# Nanobody substitutions against an actinomycete LuxR family regulator

The site on this LuxR family transcriptional regulator from Actinomycetes poses a problem of fit. It is largely helical and rich in alanine, valine and isoleucine, with polar groups among them, so a binder must cover nonpolar surface without burying those groups unpaired.

Target sequence: MLGQQIVDDPCLTSDEIRLLAQIASGVTADVAARRLELSARTLRRRLRHICDRIGVNTPIEAVVWAARRQLI

Starting nanobody (VHH): QVQLQESGGGVVGPGGSLRLACAFSGRTDSITIMAWFRQTPGEERDFVAAIWPINNKTSYGDFVEGRFTITRDNAKNTVNLQMNFLKPEDTADYYCAALALVAPGKLDLYWGQGTQVTVSS

Here is the predicted structure of the unmutated complex.
Amino acid sequence: MLGQQIVDDPCLTSDEIRLLAQIASGVTADVAARRLELSARTLRRRLRHICDRIGVNTPIEAVVWAARRQLI
Amino acid sequence: QVQLQESGGGVVGPGGSLRLACAFSGRTDSITIMAWFRQTPGEERDFVAAIWPINNKTSYGDFVEGRFTITRDNAKNTVNLQMNFLKPEDTADYYCAALALVAPGKLDLYWGQGTQVTVSS
Repeated sequence: MLGQQIVDDPCLTSDEIRLLAQIASGVTADVAARRLELSARTLRRRLRHICDRIGVNTPIEAVVWAARRQLI
Repeated sequence: QVQLQESGGGVVGPGGSLRLACAFSGRTDSITIMAWFRQTPGEERDFVAAIWPINNKTSYGDFVEGRFTITRDNAKNTVNLQMNFLKPEDTADYYCAALALVAPGKLDLYWGQGTQVTVSS
């Protein structure tokens, strides 16, 4: 219960929050990458990093995580 | 602003199939993601499947392993989850969810009431 949340309190940067908002809006990864001036490969890498830091397995779970916290 | 109603749950033997449905009403034109999650008592909800209405792209949780398929029926404002090769581990309450755009850059998350799936061995 509490033990798994004590190690680190995940903190997302404004750029990472903006990335999740693009995914949530329904645009393709290519469109999201273009809007954020990233390659598709870099966008996927950053999504994986976000997922790892907040303890989820998929970008959709990261979007839900952020929406629950009203970050997006 | 968005209401969700699941149906199609039930009891099935191992290896069996079920088809869940989620009906959306209210401001359905604002929905950007339609999804299924599942929950066993005492645990957090696990991601099962999602579909983006704009392009019908789909995503699945790792445990699905190709056994489930999410589809949309735009005419009926429904999303379906076809579940094949069901295992006892798939026993859970299944919830549909919607993320809807309520203002520029702002999303709200809506949940249904859940439908129970029981895979008895």

All structures and binding outcomes here are computed, not measured. Numbering is sequential along each chain, not by an antibody scheme. Each round substitutes binder residues in the reference, the best design so far, which is initially the starting nanobody.

## Round 1: p.Ile33Phe/p.Gly105Tyr

Binder Ile33 in CDR1 rests against target Ala24 and Ile60, while Gly105 in CDR3 grazes target Ile72. For this pair, predicted binding is lower. The variant cannot be placed reliably, so contacts offer no explanation.

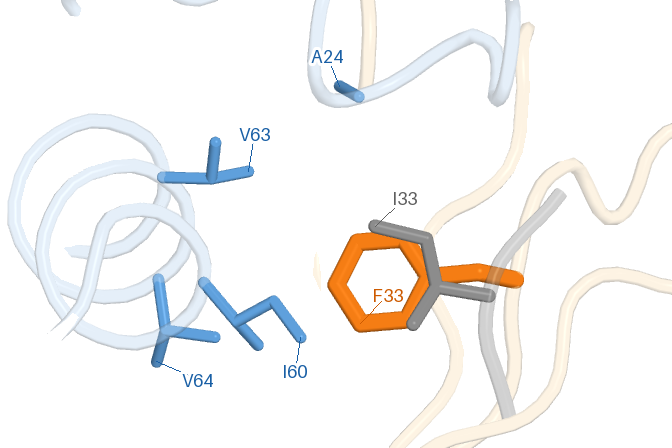
The p.Ile33Phe substitution near target Ala24, Ile60, Val63 and Val64, with the old side chain gray, the new one orange and target residues blue. Each close-up shows one of several predicted models, with close polar atoms joined by dashes; some don't hold up in repeat predictions, and the text doesn't count them.

## Round 2: p.Leu99Ile/p.Leu109Phe

In the binder's CDR3, Leu99 brushes target Val63, Val64 and Ala67, and Leu109 leans on target Arg68. When both substitutions enter the reference, modelled binding weakens. Again no dependable pose emerges, leaving the cause open.

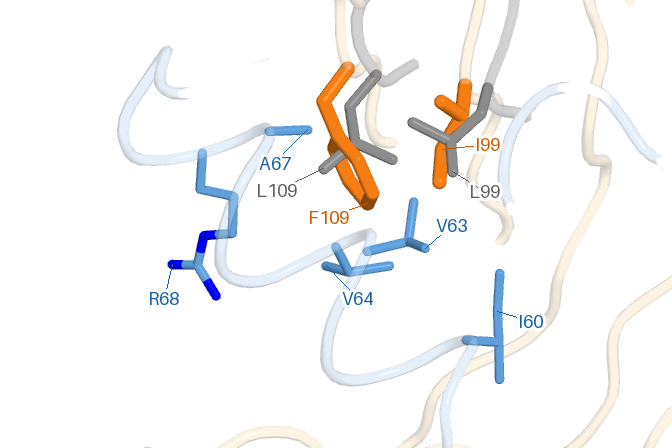
The p.Leu99Ile/p.Leu109Phe pair near target Val63, Val64, Ala67 and Arg68.

## Round 3: p.Leu107Phe

Binder Leu107 in CDR3 contacts only target Ile72. With phenylalanine there, the binder is expected to outbind the reference by a wide margin. The ring keeps Ile72 and reaches target Ala21, Ala24 and Ser25, while binder Leu99 also meets Ala24. A broad, flat side chain probably suits the shallow surface these small residues form. This design becomes the reference.

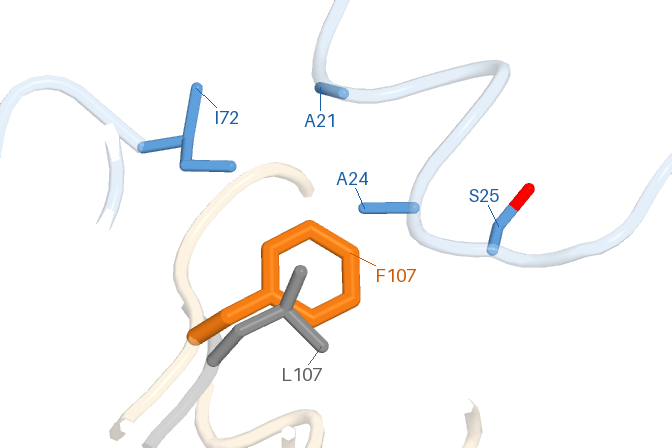
The p.Leu107Phe substitution beside target Ala21, Ala24, Ser25 and Ile72.

## Round 4: p.Thr32Asp/p.Phe107Ile

Binder Thr32 in CDR1 hydrogen-bonds to the backbone of target Ala24 and touches Ser25, both also covered by binder Phe107. The variant is a much weaker predicted hit than the reference. The pose moves, Asp32 loses the bond, and Ile107 retreats to target Ala67 and Ile72. A new backbone bond to Ile72 apparently cannot compensate, though either substitution could be responsible.

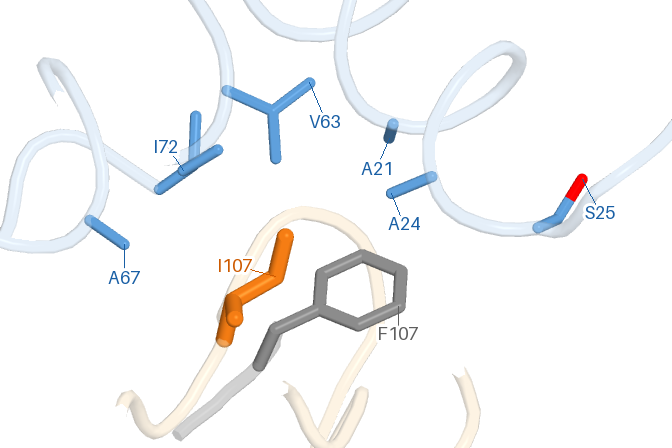
The p.Phe107Ile substitution among target Ala21, Ala24, Ser25, Ala67 and Ile72.

## Round 5: p.Thr32Val/p.Leu99Ile/p.Gly105Asp/p.Phe107Met

Binder Thr32, Leu99 and Phe107 converge on target Ala24, and Gly105 skims target Ala21 and Ile72. This variant loses much of its computed affinity. Val32 has no hydroxyl for the hydrogen bond, Ile99 moves to target Val64, Asp105 finds no partner, and Met107 keeps only Ala24 and Ile72. Thinner coverage of this helix is a plausible cause.

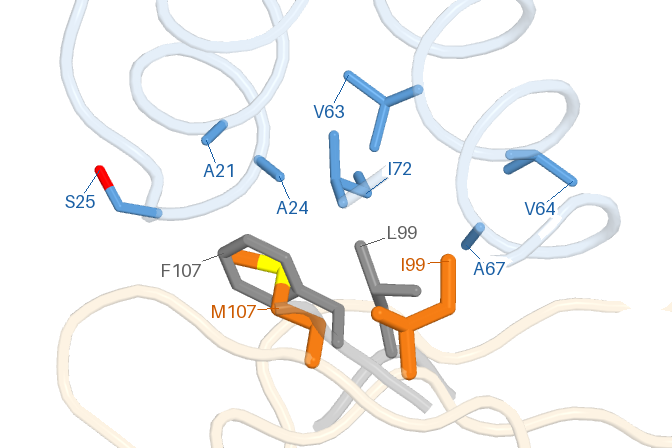
The p.Leu99Ile and p.Phe107Met substitutions near target Ala24, Val64 and Ile72.

## Round 6: p.Thr32Val/p.Trp52Tyr/p.Gly105Leu/p.Phe107Ile

Binder Thr32, Gly105 and Phe107 border target Ala21, Ala24 and Ser25. Trp52 in CDR2 bonds to the target's Ile23 backbone and covers Gly26 and Ile60. Carrying these substitutions, the modelled complex appears far less stable. Tyr52 reproduces the tryptophan's contacts and Leu105 reaches Ala21, so suspicion falls on the hydrogen bond missing at Val32 and on Ile107 releasing Ala21 and Ser25.

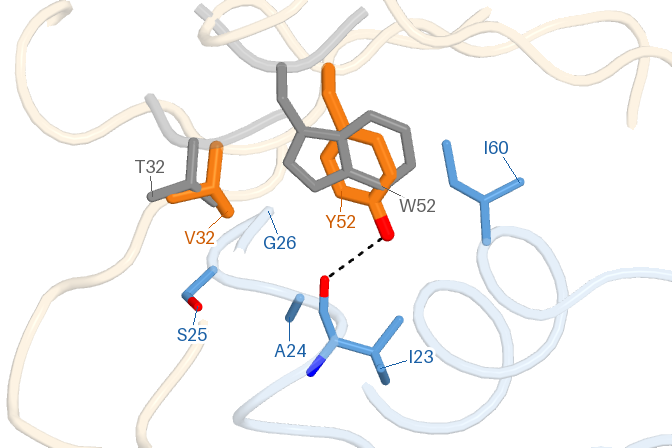
The p.Thr32Val and p.Trp52Tyr substitutions near target Ile23, Ala24, Ser25, Gly26 and Ile60.

## Round 7: p.Trp52Met/p.Pro53Leu

Binder Trp52 spans target Ile23, Gly26 and Ile60, while neighbouring Pro53 makes no lasting contact. For this pair, predicted binding is higher, and both are carried forward. Met52 gives up the hydrogen bond but keeps Gly26 and Ile60, and Leu53 remains unengaged. Some nonpolar contacts are exchanged, and binder framework residues Phe37 and Arg45 now engage target Arg68. A more flexible CDR2 may let the nanobody settle differently, although neither substitution is tested alone.

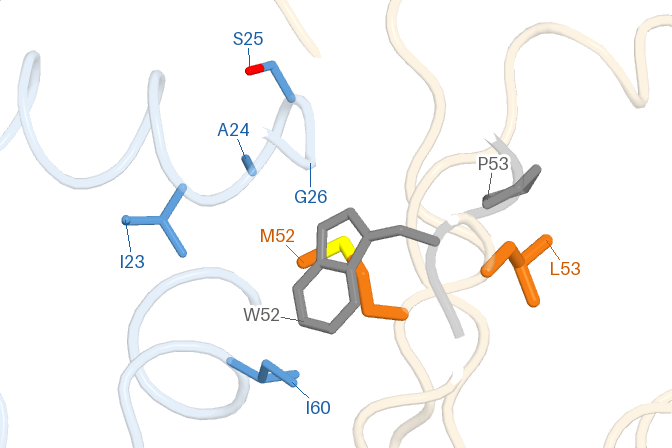
The p.Trp52Met/p.Pro53Leu pair near target Ile23, Gly26 and Ile60.

## Round 8: p.Ile54Leu/p.Ser59Asn/p.Gly105Tyr/p.Phe107Thr

In the binder's CDR2, Ile54 touches target Gly26 and Ser59 hydrogen-bonds to target Thr58. Gly105 grazes target Ile72, and Phe107 fills its patch. When these substitutions are introduced, predicted binding weakens sharply. Tyr105 reaches target Arg18 and Ala21, but Leu54 loosens, Asn59 loses the bond, Thr107 holds only Ile72, and the framework releases Arg68. These losses probably add up.

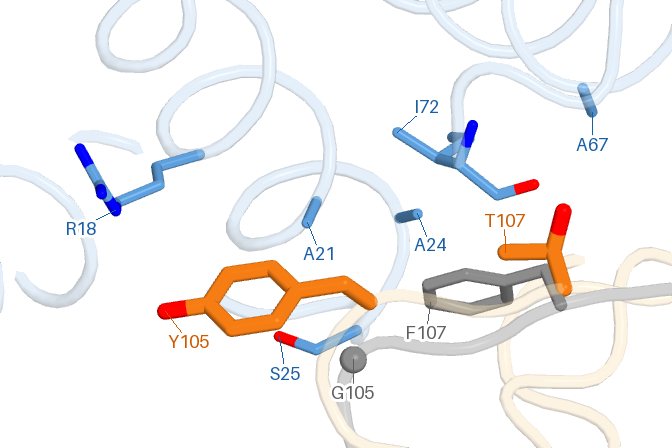
The p.Gly105Tyr and p.Phe107Thr substitutions near target Arg18, Ala21 and Ile72.

## Round 9: p.Ile54Ser/p.Lys57Glu/p.Leu101Gln/p.Asp108Gln

Binder Ile54 touches target Gly26 and Lys57 brushes target Ile60, while Leu101 and Asp108 in CDR3 have no regular partners. With this set included, the binder is expected to outbind the reference, and so replaces it. Ser54 bonds to the Gly26 backbone, Glu57 settles against Ile60, and binder Met52 gains target Ile23. Gln101 only grazes target Ser25, and Gln108 stays free. A small hydroxyl suits backbone left open by glycine, but the credit cannot be divided.

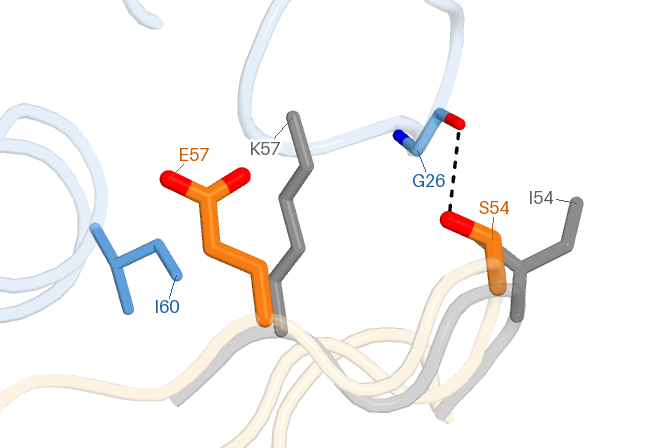
The p.Ile54Ser and p.Lys57Glu substitutions beside target Gly26 and Ile60.

## Round 10: p.Met52His

Binder Met52 lies across target Ile23, Gly26 and Ile60. The histidine variant is a weaker predicted hit. His52 bonds to the Ile23 backbone, as tryptophan does, yet binder Glu57 and Ser59 both lose Ile60. Pliable nonpolar packing seems worth more here than that bond.

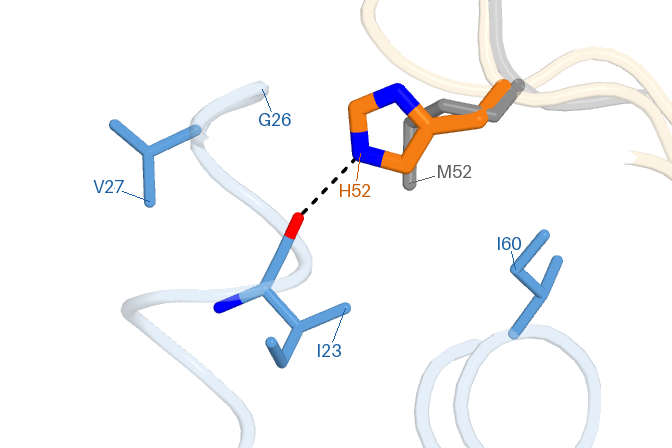
The p.Met52His substitution near target Ile23, Gly26 and Ile60.

## Round 11: p.Ile33Leu/p.Met52Asn/p.Ser54Tyr/p.Glu57Met

Binder Ile33, Met52 and Glu57 surround target Ile60, with Ile33 also reaching Val63, and Ser54 bonds to target Gly26. This variant loses a great deal of predicted affinity. Asn52 takes over bonding to Gly26 from position 54 but abandons Ile23 and Ile60. Met57 disengages, and Leu33 drops Val63. Uncovering this nonpolar cluster is the likely cost.

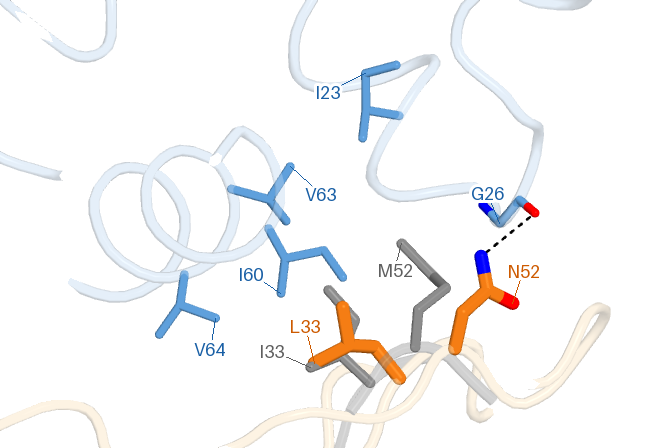
The p.Ile33Leu and p.Met52Asn substitutions near target Ile23, Gly26, Ile60 and Val63.

## Round 12: p.Thr32Val/p.Leu109Arg

Binder Thr32 bonds to target Ala24, and Leu109 rests against target Arg68. Carrying both substitutions, the computed complex appears less stable. Arg109 adds bonds to the backbone of target Ala67 and Arg68, but Val32 loses its bond and binder Phe107 slips off target Ser25. The missing hydroxyl may matter, as may a positive charge placed beside Arg68.

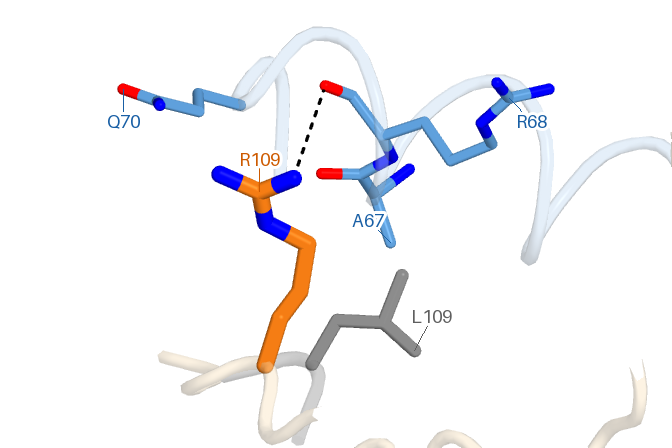
The p.Leu109Arg substitution beside target Ala67 and Arg68.

## Round 13: p.Phe107Tyr

Binder Phe107 covers target Ala21, Ala24, Ser25 and Ile72. For tyrosine, predicted binding is steady, and the reference stands. The ring keeps its contacts and adds hydrogen bonding to the Ala21 and Ser25 backbone. Those bonds perhaps only repay the cost of stripping water from the hydroxyl.

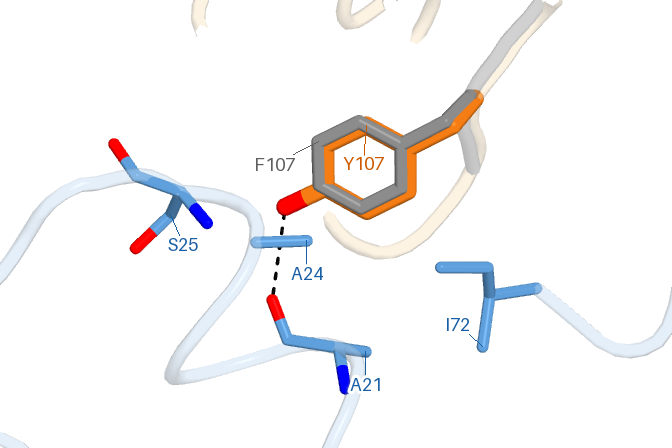
The p.Phe107Tyr substitution beside target Ala21, Ala24, Ser25 and Ile72.

## Round 14: p.Ala50Gly/p.Ser54Phe/p.Phe107Trp/p.Leu109Phe

Binder Ala50 in CDR2 brushes target Ile60, Ser54 bonds to target Gly26, Phe107 holds its patch, and Leu109 meets target Arg68. When this set is introduced, modelled binding weakens. Gly50 and Trp107 keep their predecessors' partners, and both new phenylalanines touch more surface. However, the bond at 54 disappears and binder Met52 leaves Gly26, which may outweigh the added contact.

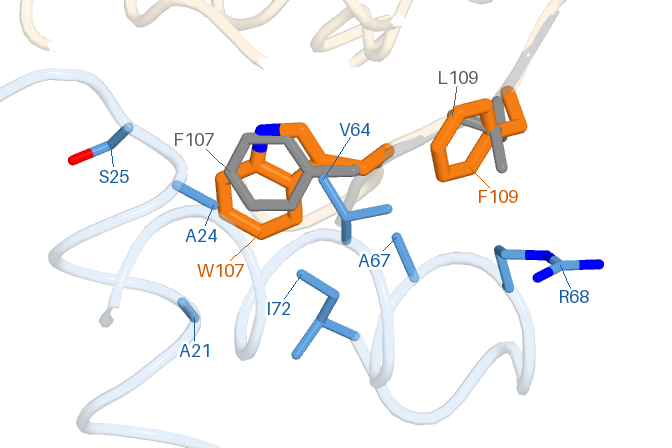
The p.Phe107Trp and p.Leu109Phe substitutions near target Ala21, Ala24, Val64, Arg68 and Ile72.

## Round 15: p.Ala50Pro/p.Thr58Leu/p.Gly105Ser/p.Phe107Tyr

Binder Ala50 and Thr58 lightly touch target Ile60, while Gly105 and Phe107 share target Ala21 and Ile72. With these substitutions, the binder is expected to underperform the reference by far. Pro50 presses on Ile60, Leu58 detaches, Ser105 and Tyr107 leave Ala21, and the displaced framework loses target Arg68. Tyr107 alone is neutral, which implicates the others, perhaps through proline distorting the backbone.

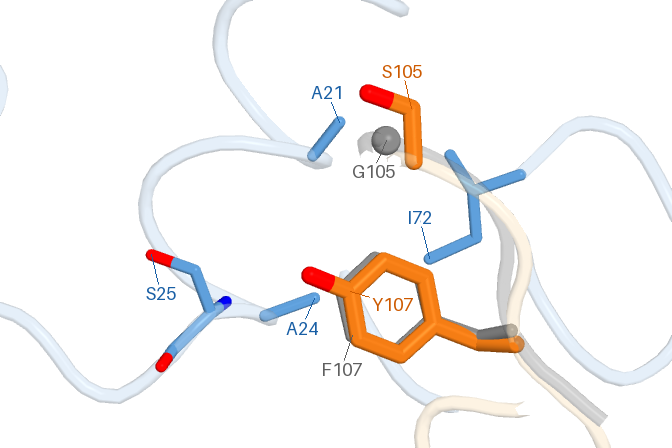
The p.Gly105Ser and p.Phe107Tyr substitutions near target Ala21, Ala24, Ser25 and Ile72.

## Round 16: p.Thr32Ile/p.Glu57Tyr/p.Phe107Leu/p.Leu109Lys

Binder Thr32 and Phe107 hold target Ala24 and Ser25, Glu57 meets target Ile60, and Leu109 meets target Arg68. The variant is a much weaker predicted hit. Its placement is too uncertain to interpret, though reversing round 3 probably contributes.

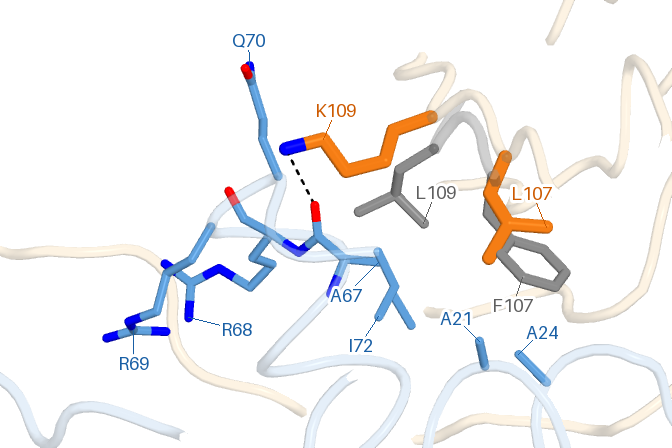
The p.Phe107Leu and p.Leu109Lys substitutions near target Ala24, Ala67, Arg68 and Ile72.

## Round 17: p.Gln108Glu

Binder Gln108 has no persistent contact with the target. The glutamate variant keeps its predicted affinity, leaving the reference unchanged. Glu108 is equally unengaged, suggesting that removing the charge here is not what helps in round 9.

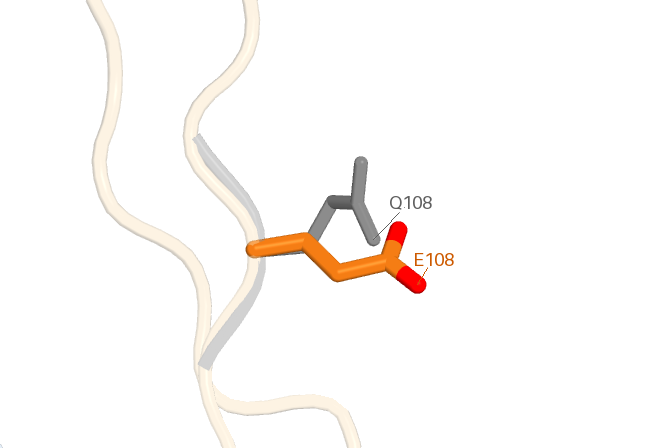
The p.Gln108Glu substitution, with no target residue close enough to draw.

## Round 18: p.Ser59Leu

Binder Ser59 hydrogen-bonds to target Thr58 and nestles against both it and Ile60. Carrying leucine, the modelled complex appears far less stable. Leu59 keeps only Ile60, binder Met52 loses target Ile23, and binder Asp62 loses its bond to target Asn57. Asparagine also forfeits the Thr58 bond in round 8, so this spot probably needs both small size and a hydroxyl.

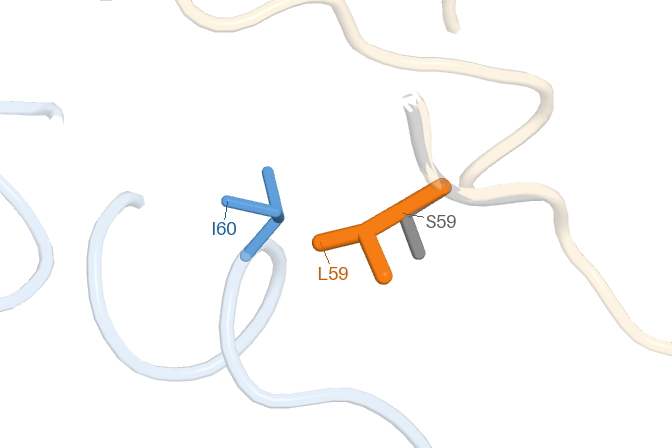
The p.Ser59Leu substitution beside target Ile60, with the old binder laid onto the new pose.

## What this target wants

The best design is the round 9 reference, p.Trp52Met/p.Pro53Leu/p.Ile54Ser/p.Lys57Glu/p.Leu101Gln/p.Leu107Phe/p.Asp108Gln. It is predicted to bind far better than the starting nanobody, with a confidently modelled interface.

Final sequence: QVQLQESGGGVVGPGGSLRLACAFSGRTDSITIMAWFRQTPGEERDFVAAIMLSNNETSYGDFVEGRFTITRDNAKNTVNLQMNFLKPEDTADYYCAALAQVAPGKFQLYWGQGTQVTVSS

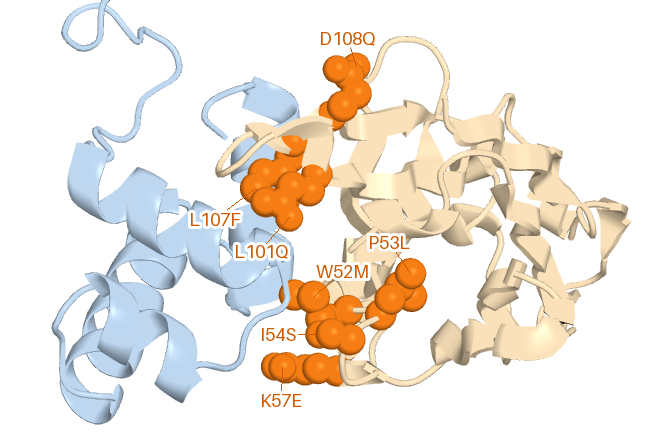
The final complex, with the target pale blue, the binder pale orange and side chains that differ from the start as orange spheres.

The predictions favor phenylalanine or tyrosine at binder position 107, spanning target Ala21, Ala24, Ser25 and Ile72. Around target Ile60, they favor flexible, nonpolar Met52 supported by binder Ile33 and Glu57. Binder Phe37, Arg45 and Leu109 hold target Arg68, with Leu99 against neighbouring Ala67.

They also favor small hydroxyl side chains at binder Thr32, Ser54 and Ser59, bonding to target Ala24, Gly26 and Thr58 respectively. Only Ser59 is tested alone, so the case for the other two is less certain. Binder position 108 accepts glutamine or glutamate.

The changes to avoid, by these predictions, are nonaromatic residues at binder 107, histidine and probably asparagine at 52, and replacement of those hydroxyl side chains. An extra hydrogen bond or a larger side chain does not by itself improve predicted binding, particularly when nearby packing loosens.